# Mutating a nanobody against a Thioclava LprI-like protein

The target was a lysozyme inhibitor LprI-like N-terminal domain-containing protein from Thioclava: MRWLMLALLPLTAAYPAAAQDLSVDPDTVHACLKDATGVLPDCIGDAAKACQSQPGGETTPGISACLQGEAQVWDDLLNAQYKGARARMLAQGGTDLADQLLEAQRAWIAFRDADCGLTYAVWGAGSIRTVMASDCYLHKTAQRALELRDLGNME

The starting binder was a 120-residue nanobody: QVQLVESGGGMVQPGGSLRLSCAASGFTGDILAQSWVRRAPGKGPEWVSTIPGHDDSTSYADSVKGRFTISRDNAKNTLYLQMNSLKPEDTALYYCATIYWEGGRLLVHWGQGTQVTVSS

Computed backbone of the complex, before any changes:
């Protein structure tokens, strides 16, 4: 069950060909999830920053594409961490506890989409609004994946 | 350590002009963009204009297009807003904002604002 397949990016923007060729190294993101202590480690955004060093990555569309690329890797990790957290909640407190996690996750998705949508709207017609919204999406998704990693783990 | 100091506000008559300045200091990371945002009495913030750090065109709210011009002097680290044909509706506290990278994180730093009052 993939919670983030319906990302609320308001446009499928027509990026320049160079921006569409930009890639994020998922191993950088996986290492951040594995090695980070806490839920706001400095490694969030590192893959996007490396992506921005590629040709076209310093342009506004390229920066957005790089941020969205890392956010997608974190989204995949979020879904994996949710499955692990649900299993731990089932073992701890049965379907009642697991269903409370589901309700919390649905509320979190709704909040993230609304809050990052507000970020997009606040910057009006400014050229940076997609960058700001993509950064919002990246950091909220990364933080939630890390929270779910830690949920119900006793250590 | 980062600072943004706005200046150039004041009282003008309708149809008049003002130039706002925003002096930036202490930014060690790359600047993505700089913006002007205003807050009129009793209203929420309204985005006015953005100038990107390194790609292309300036952008403006519809309410100010053709009257306001954003610019930057990189040698002086100063952002400007030239405001022409001012209207009473332009009365607001005008803030500059710098959107910049700190490592892999985008941050926004706001100035304290400069007051613009357009009245007869």
């Amino acid at each position: 069950m993939r919670w983030l397949m319906l990302a609320l990016l308001p446009l499928t923007a027509a990026y320049p060909a160079a921006a569409q060729d930009l890639s994020v190294d998922p191993d950088t993101v996986h290492a951040c999830l594995k090695d980070a202590t806490g839920v706001l480690p400095d490694c969030i955004g590192d893959a996007a920053k490396a992506c921005q060093s590629q040709p076209g990555g310093e342009t506004t569309p390229g920066i957005s594409a790089c941020l969205q690329g890392e956010a997608q890797v974190w989204d995949d990790l979020l879904n994996a961490q949710y499955k692990g957290a649900r299993a731990r909640m089932l073992a701890q407190g049965g379907t009642d506890l697991a269903d409370q996690l589901l309700e919390a996750q649905r509320a979190w998705i709704a909040f993230r989409d609304a809050d990052c949508g507000l970020t997009y709207a606040v910057w009006g017609a400014g050229s940076i609004r997609t960058v700001m919204a993509s950064d919002c999406y990246l950091h909220k998704t990364a933080q939630r994946a890390l929270e779910l990693r830690d949920l119900g783990n006793m250590e | 350590q980062v600072q943004l100091v706005e200046s150039g506000g004041g009282m003008v008559q309708p149809g008049g002009s003002l130039r706002l300045s925003c002096a930036a200091s202490g930014f060690t990371g790359d600047i993505l963009a700089q913006s002007w945002v205003r807050r009129a009495p009793g209203k929420g913030p309204e985005w006015v204009s953005t100038i990107p750090g390194h790609d292309d065109s300036t952008s403006y709210a519809d309410s100010v297009k053709g009257r306001f011009t954003i610019s930057r002097d990189n040698a002086k680290n100063t952002l400007y807003l030239q405001m022409n044909s001012l209207k009473p509706e332009d009365t607001a506290l005008y803030y500059c904002a710098t959107i910049y990278w700190e490592g892999g994180r985008l941050l926004v730093h706001w100035g304290q604002g400069t007051q613009v009052t357009v009245s007869s």

Residues are numbered sequentially along each chain, with no antibody numbering scheme. All structures and binding changes were computed rather than measured.

The site combined helices and loops around a hydrophobic patch formed by target Trp123, Ile128 and Met132. Binder Ile99, in CDR3, lay across this patch, while framework residues Trp47 and Trp110 also met target Trp123. CDR1 reached target Ile128, CDR2 extended to Glu58, and other CDR3 residues touched target Gln52 and Asp135. Each round mutated the current lead, the best design up to that point.

## Round 1: Ser59 to Asn

Ser59 to Asn yielded a binder predicted to be about equivalent to the starting design. In CDR2, the serine had grazed target Gly126, whereas the asparagine rested against target Ala125. This closer fit to the loop apparently added little, and Ser59 stayed.

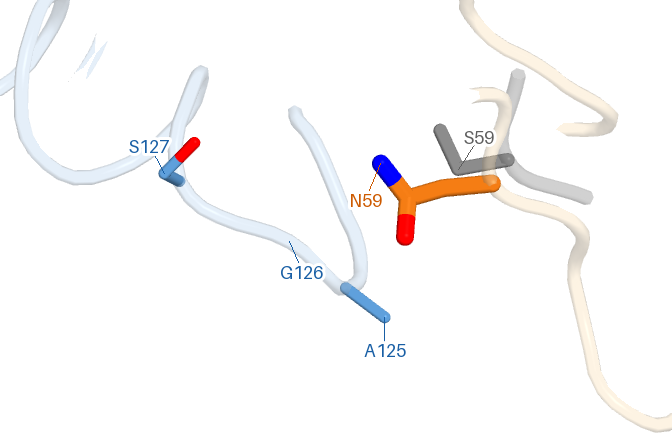
Ser59 to Asn, with the old side chain gray, the new one orange, and target Ala125, Gly126 and Ser127 blue. The close-ups each come from a single predicted structure, whose polar contacts are dashed; a bond that most other predictions lack is treated as absent in the text.

## Round 2: Gly104 to Ser

Gly104 to Ser was computed to leave the nanobody better able to bind, and the variant became the current lead. The CDR3 glycine had only brushed target Ile44, Gly45, Asp135 and His139. Serine sat against target Gly45 and hydrogen-bonded to Asp46. A small hydroxyl suits a nearby carboxylate, which probably explained the gain. Binder Trp101 also exchanged its contact with target Leu67 for one with Lys49.

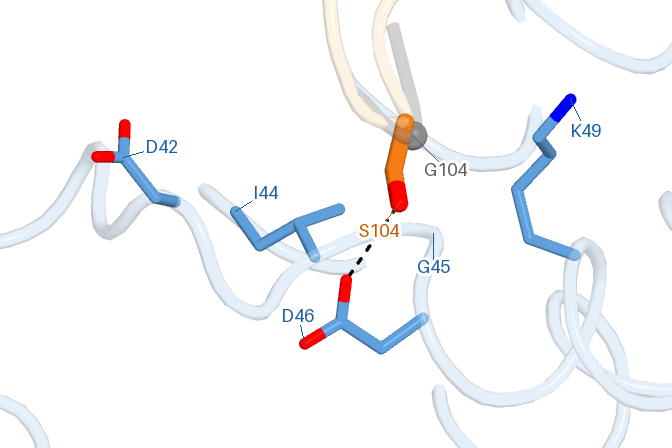
Gly104 to Ser beside target Asp42, Ile44, Gly45, Asp46 and Lys49.

## Round 3: Gly103 to Arg

With Gly103 to Arg, affinity was expected to stay about the same. This CDR3 glycine had lightly touched target Lys49. Arginine lay against target Asp42, hydrogen-bonded to its backbone and formed a salt bridge with Asp46. The cost of desolvating and ordering a long, charged side chain may have cancelled these gains. Gly103 was retained.

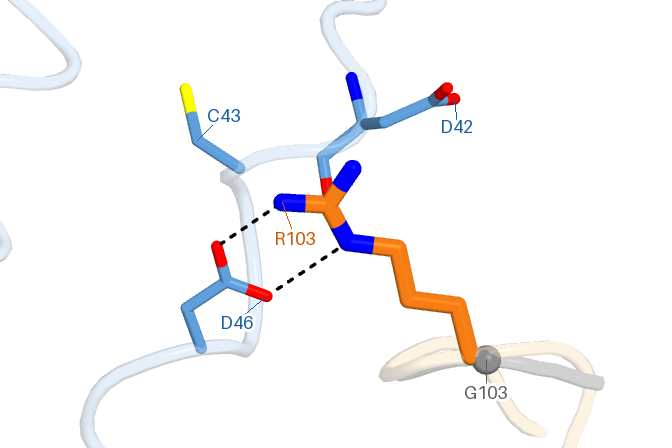
Gly103 to Arg beside target Asp42, Cys43 and Asp46.

## Round 4: Leu106 to Phe

When the binder took on Leu106 to Phe, the modelled result was a large loss of binding. The CDR3 leucine had rested on target Asp135, but the variant could not be placed reliably on the target. A rigid ring may have been too bulky for the space beside this helix, and Leu106 was kept.

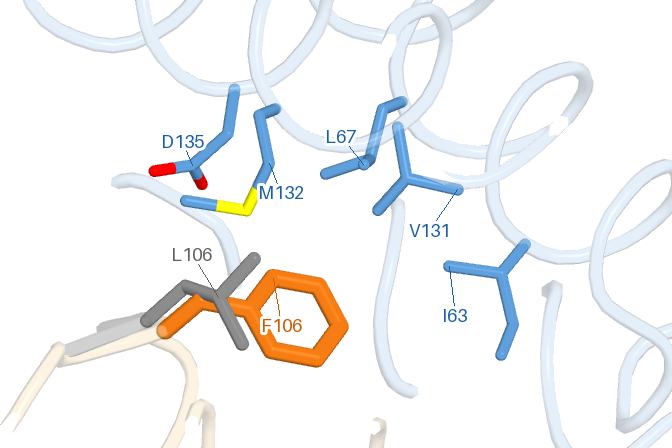
Leu106 to Phe with target Ile63, Leu67, Val131, Met132 and Asp135.

## Round 5: Gly103 to Trp

Gly103 to Trp, compared with the current lead, was predicted to reduce affinity and was dropped. Both residues only skimmed target Lys49, so the contacts did not explain the loss. The large ring found no new partner on the target.

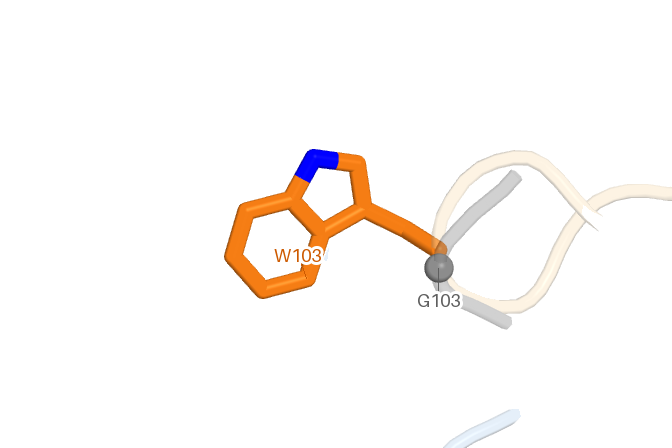
Gly103 to Trp, with no target residue near enough to draw.

## Round 6: Asp55 to Asn and Gly103 to Pro

For Asp55 to Asn with Gly103 to Pro, the prediction was a probable loss in affinity. In CDR2, Asp55 had brushed target Thr59 and Thr60, while asparagine held no lasting contact. Proline grazed target Lys49 as glycine had, and binder Ser104 gained packing against target Asp46. Either the lost charge or a stiffer CDR3 could have been responsible. Neither mutation was kept.

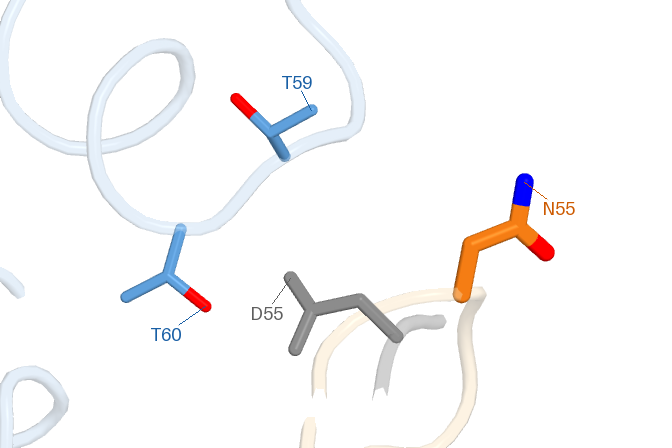
Asp55 to Asn beside target Thr59 and Thr60.

## Round 7: Ile99 to Phe

Ile99 to Phe yielded a binder predicted to hold the target more loosely. Both side chains reached from CDR3 to target Trp123, Ile128 and Met132, so no lost partner accounted for the result. A branched aliphatic group perhaps fitted this hydrophobic patch better than a larger, flat ring. Ile99 remained.

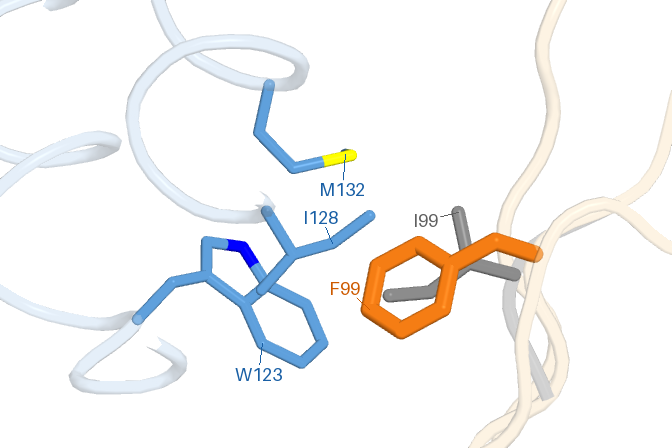
Ile99 to Phe with target Trp123, Ile128 and Met132.

## Round 8: Ser35 to Tyr

The Ser35 to Tyr variant was expected to be less able to bind and was set aside. In the current lead, this CDR1 serine made only glancing contact with target Trp123. With tyrosine, no dependable binding arrangement emerged, suggesting too little room for a ring beside the hydrophobic patch.

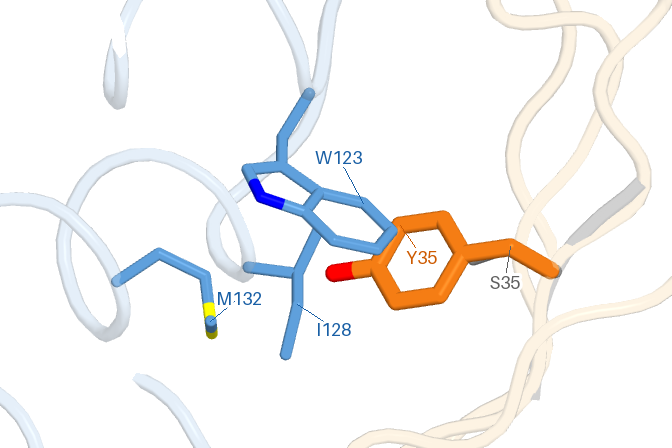
Ser35 to Tyr, laid onto the earlier design's pose, with target Trp123, Ile128 and Met132.

## Round 9: Leu32 to Ile and Trp101 to Phe

With Leu32 to Ile and Trp101 to Phe, computed affinity increased, and both were carried forward. In CDR1, residue 32 switched from target Ile128 to Ile63. In CDR3, phenylalanine kept tryptophan's contacts with target Lys49 and Gln52 and also reached Ile63. Binder Ile99 lost its contact with target Met132.

Gathering nonpolar side chains around target Ile63 plausibly outweighed that loss, although neither mutation could be credited alone.

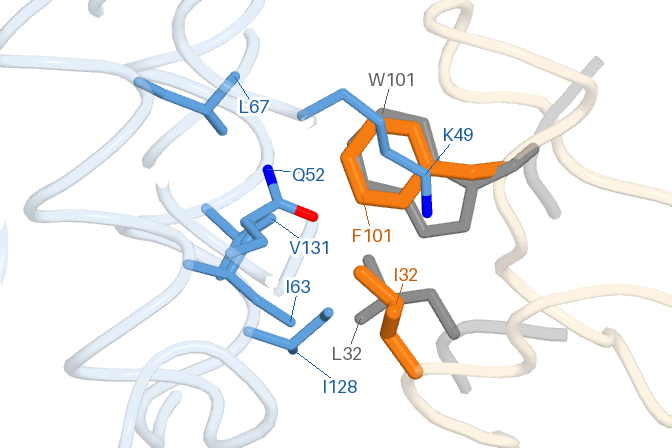
Trp101 to Phe and Leu32 to Ile with target Lys49, Gln52, Ile63, Leu67, Ile128 and Val131.

## Round 10: Pro52 to Phe

When the binder took on Pro52 to Phe, the predicted result was a loss of binding. Phenylalanine kept this CDR2 position's contact with target Thr60 and added Ile128, while binder Val108 gained target Met132. However, binder Thr50 lost its hold on target Ile128. The ring may have displaced its neighbour, or the loop may have needed proline's rigidity. Pro52 stayed.

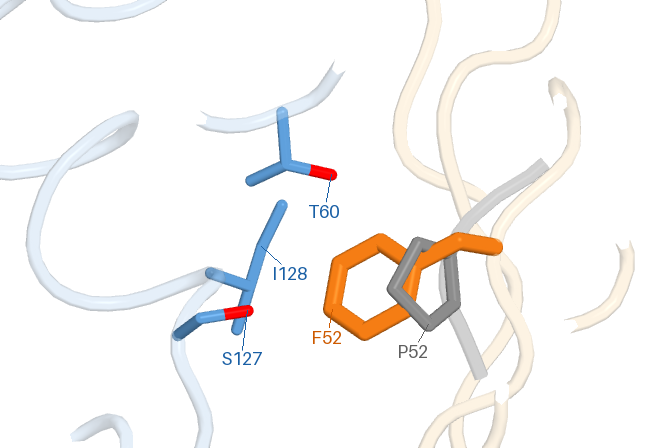
Pro52 to Phe beside target Thr60, Ser127 and Ile128.

## Round 11: Ser104 to His

Ser104 to His, compared with the current lead, was predicted to reduce affinity. Histidine still touched target Gly45, but traded the hydrogen bond with Asp46 for packing against Asp42 and a bond to its backbone. Binder Pro52 also parted from target Thr60, and binder Phe101 from target Lys49. The larger side chain may have nudged the interface out of register, and serine was retained.

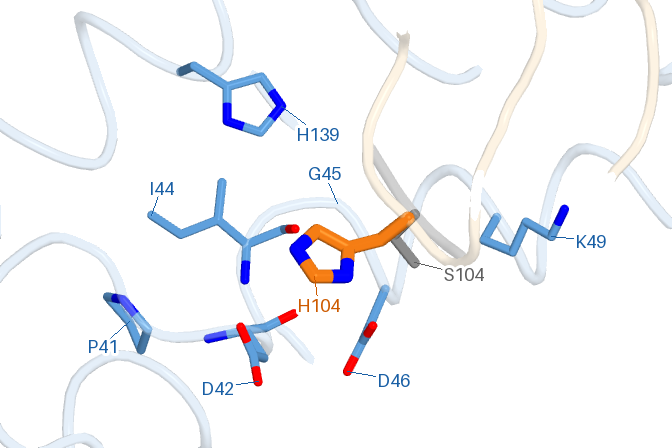
Ser104 to His with target Pro41, Asp42, Ile44, Gly45, Asp46, Lys49 and His139.

## Round 12: Ile32 to Leu and His54 to Asn

For Ile32 to Leu with His54 to Asn, the computation pointed to a loss in affinity. Leucine returned from target Ile63 to Ile128. In CDR2, asparagine lost histidine's packing against target Glu58 without finding a stable replacement, and binder Pro52 left target Thr60. Thinner contact along this stretch of the target was a likely cause, but the mutations' shares could not be separated. Both were discarded.

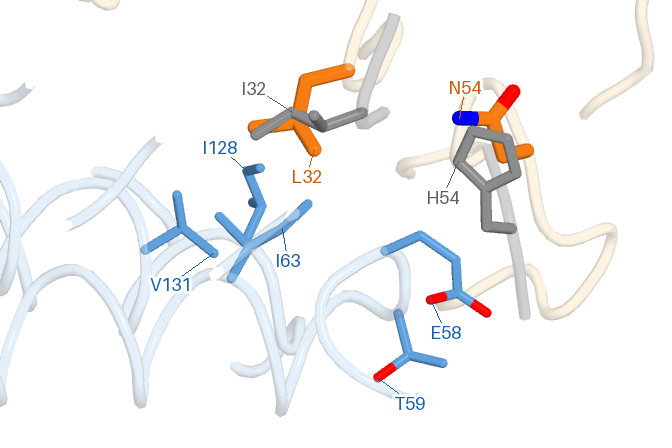
Ile32 to Leu and His54 to Asn with target Glu58, Thr59, Ile63, Ile128 and Val131.

## Round 13: His54 to Gly and Leu106 to Asn

His54 to Gly with Leu106 to Asn yielded a binder modelled as far looser, and the current lead stood. Histidine had rested on target Glu58, and leucine on target Met132 and Asp135. The variant had no trustworthy placement from which to read new contacts. Glycine removed a side chain and asparagine made a nonpolar one polar, so either could have cost packing.

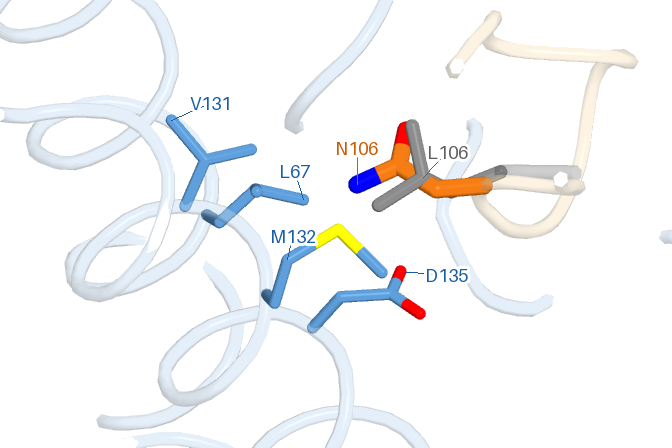
Leu106 to Asn, laid onto the earlier design's pose, with target Leu67, Val131, Met132 and Asp135.

## Round 14: Phe101 to Val

Phe101 to Val was computed to leave the nanobody less able to bind. Valine kept the contact with target Lys49 but lost Gln52 and Ile63, probably because it was too short to span them. A new hydrogen bond from the backbone of binder Gly103 to target Lys49 apparently did not compensate. Phe101 was kept.

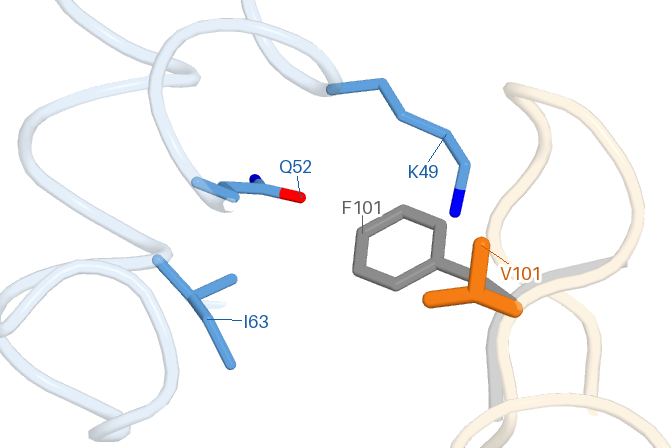
Phe101 to Val beside target Lys49, Gln52 and Ile63.

## Round 15: Gly53 to Ile

With Gly53 to Ile, affinity was expected to increase, and the variant became the current lead. Neither residue made persistent contact with the target, so direct interactions did not explain the gain. Nearby, binder Asp55 began to pack against target Thr59. Replacing flexible glycine with a branched residue may have steadied CDR2 in a useful shape.

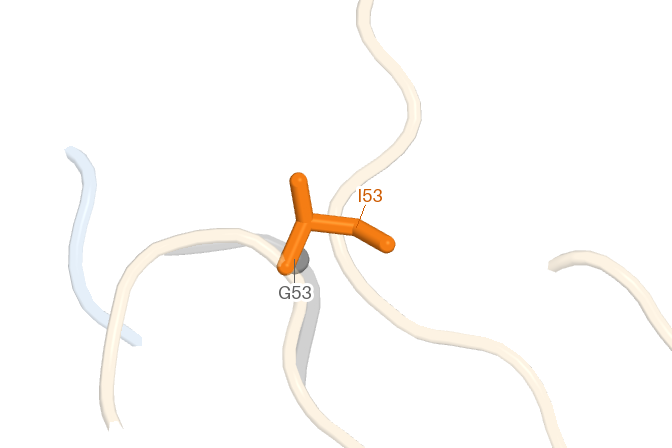
Gly53 to Ile, with no target residue near enough to draw.

## The final design

The best design combined Leu32 to Ile, Gly53 to Ile, Trp101 to Phe and Gly104 to Ser: QVQLVESGGGMVQPGGSLRLSCAASGFTGDIIAQSWVRRAPGKGPEWVSTIPIHDDSTSYADSVKGRFTISRDNAKNTLYLQMNSLKPEDTALYYCATIYFEGSRLLVHWGQGTQVTVSS

It was predicted to bind far better than the starting nanobody, with a confidently modelled interface. Around the hydrophobic contacts, binder Asp30 formed a salt bridge with target Lys49, binder Asp55 hydrogen-bonded to the side chain and backbone of target Thr60, and binder Ser57 hydrogen-bonded to target Ser127.

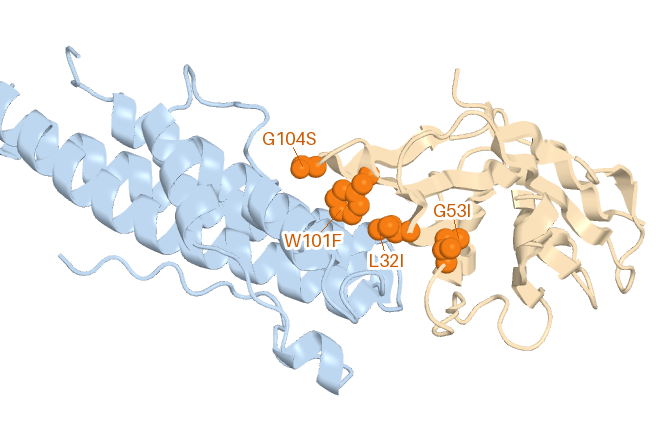
The whole final complex, with the target pale blue, the binder pale orange, and side chains that differ from the start as orange spheres.

## What this target wants from a binder

The predictions favored close, largely nonpolar packing. Binder Trp47, Ile99, Val108 and Trp110 met target Trp123, while binder Ala33, Thr50 and Ile99 covered target Ile128. Binder Leu106, against target Met132 and Asp135, appeared especially sensitive to replacement. Target Ile63 was best served by binder Ile32 and Phe101 together, with the ring also spanning target Lys49 and Gln52.

Beside this core, the predictions favored a small hydrogen-bond donor, serine, at binder position 104 opposite target Asp46. In CDR2 they favored Pro52 and Ile53, along with His54 and Asp55, although those last two were changed only in paired mutations.

They argued against large rings at binder positions 35, 52, 99, 103, 104 and 106, and against shortening Phe101 to valine. Extra contacts alone, even a salt bridge from position 103, did not ensure higher predicted affinity.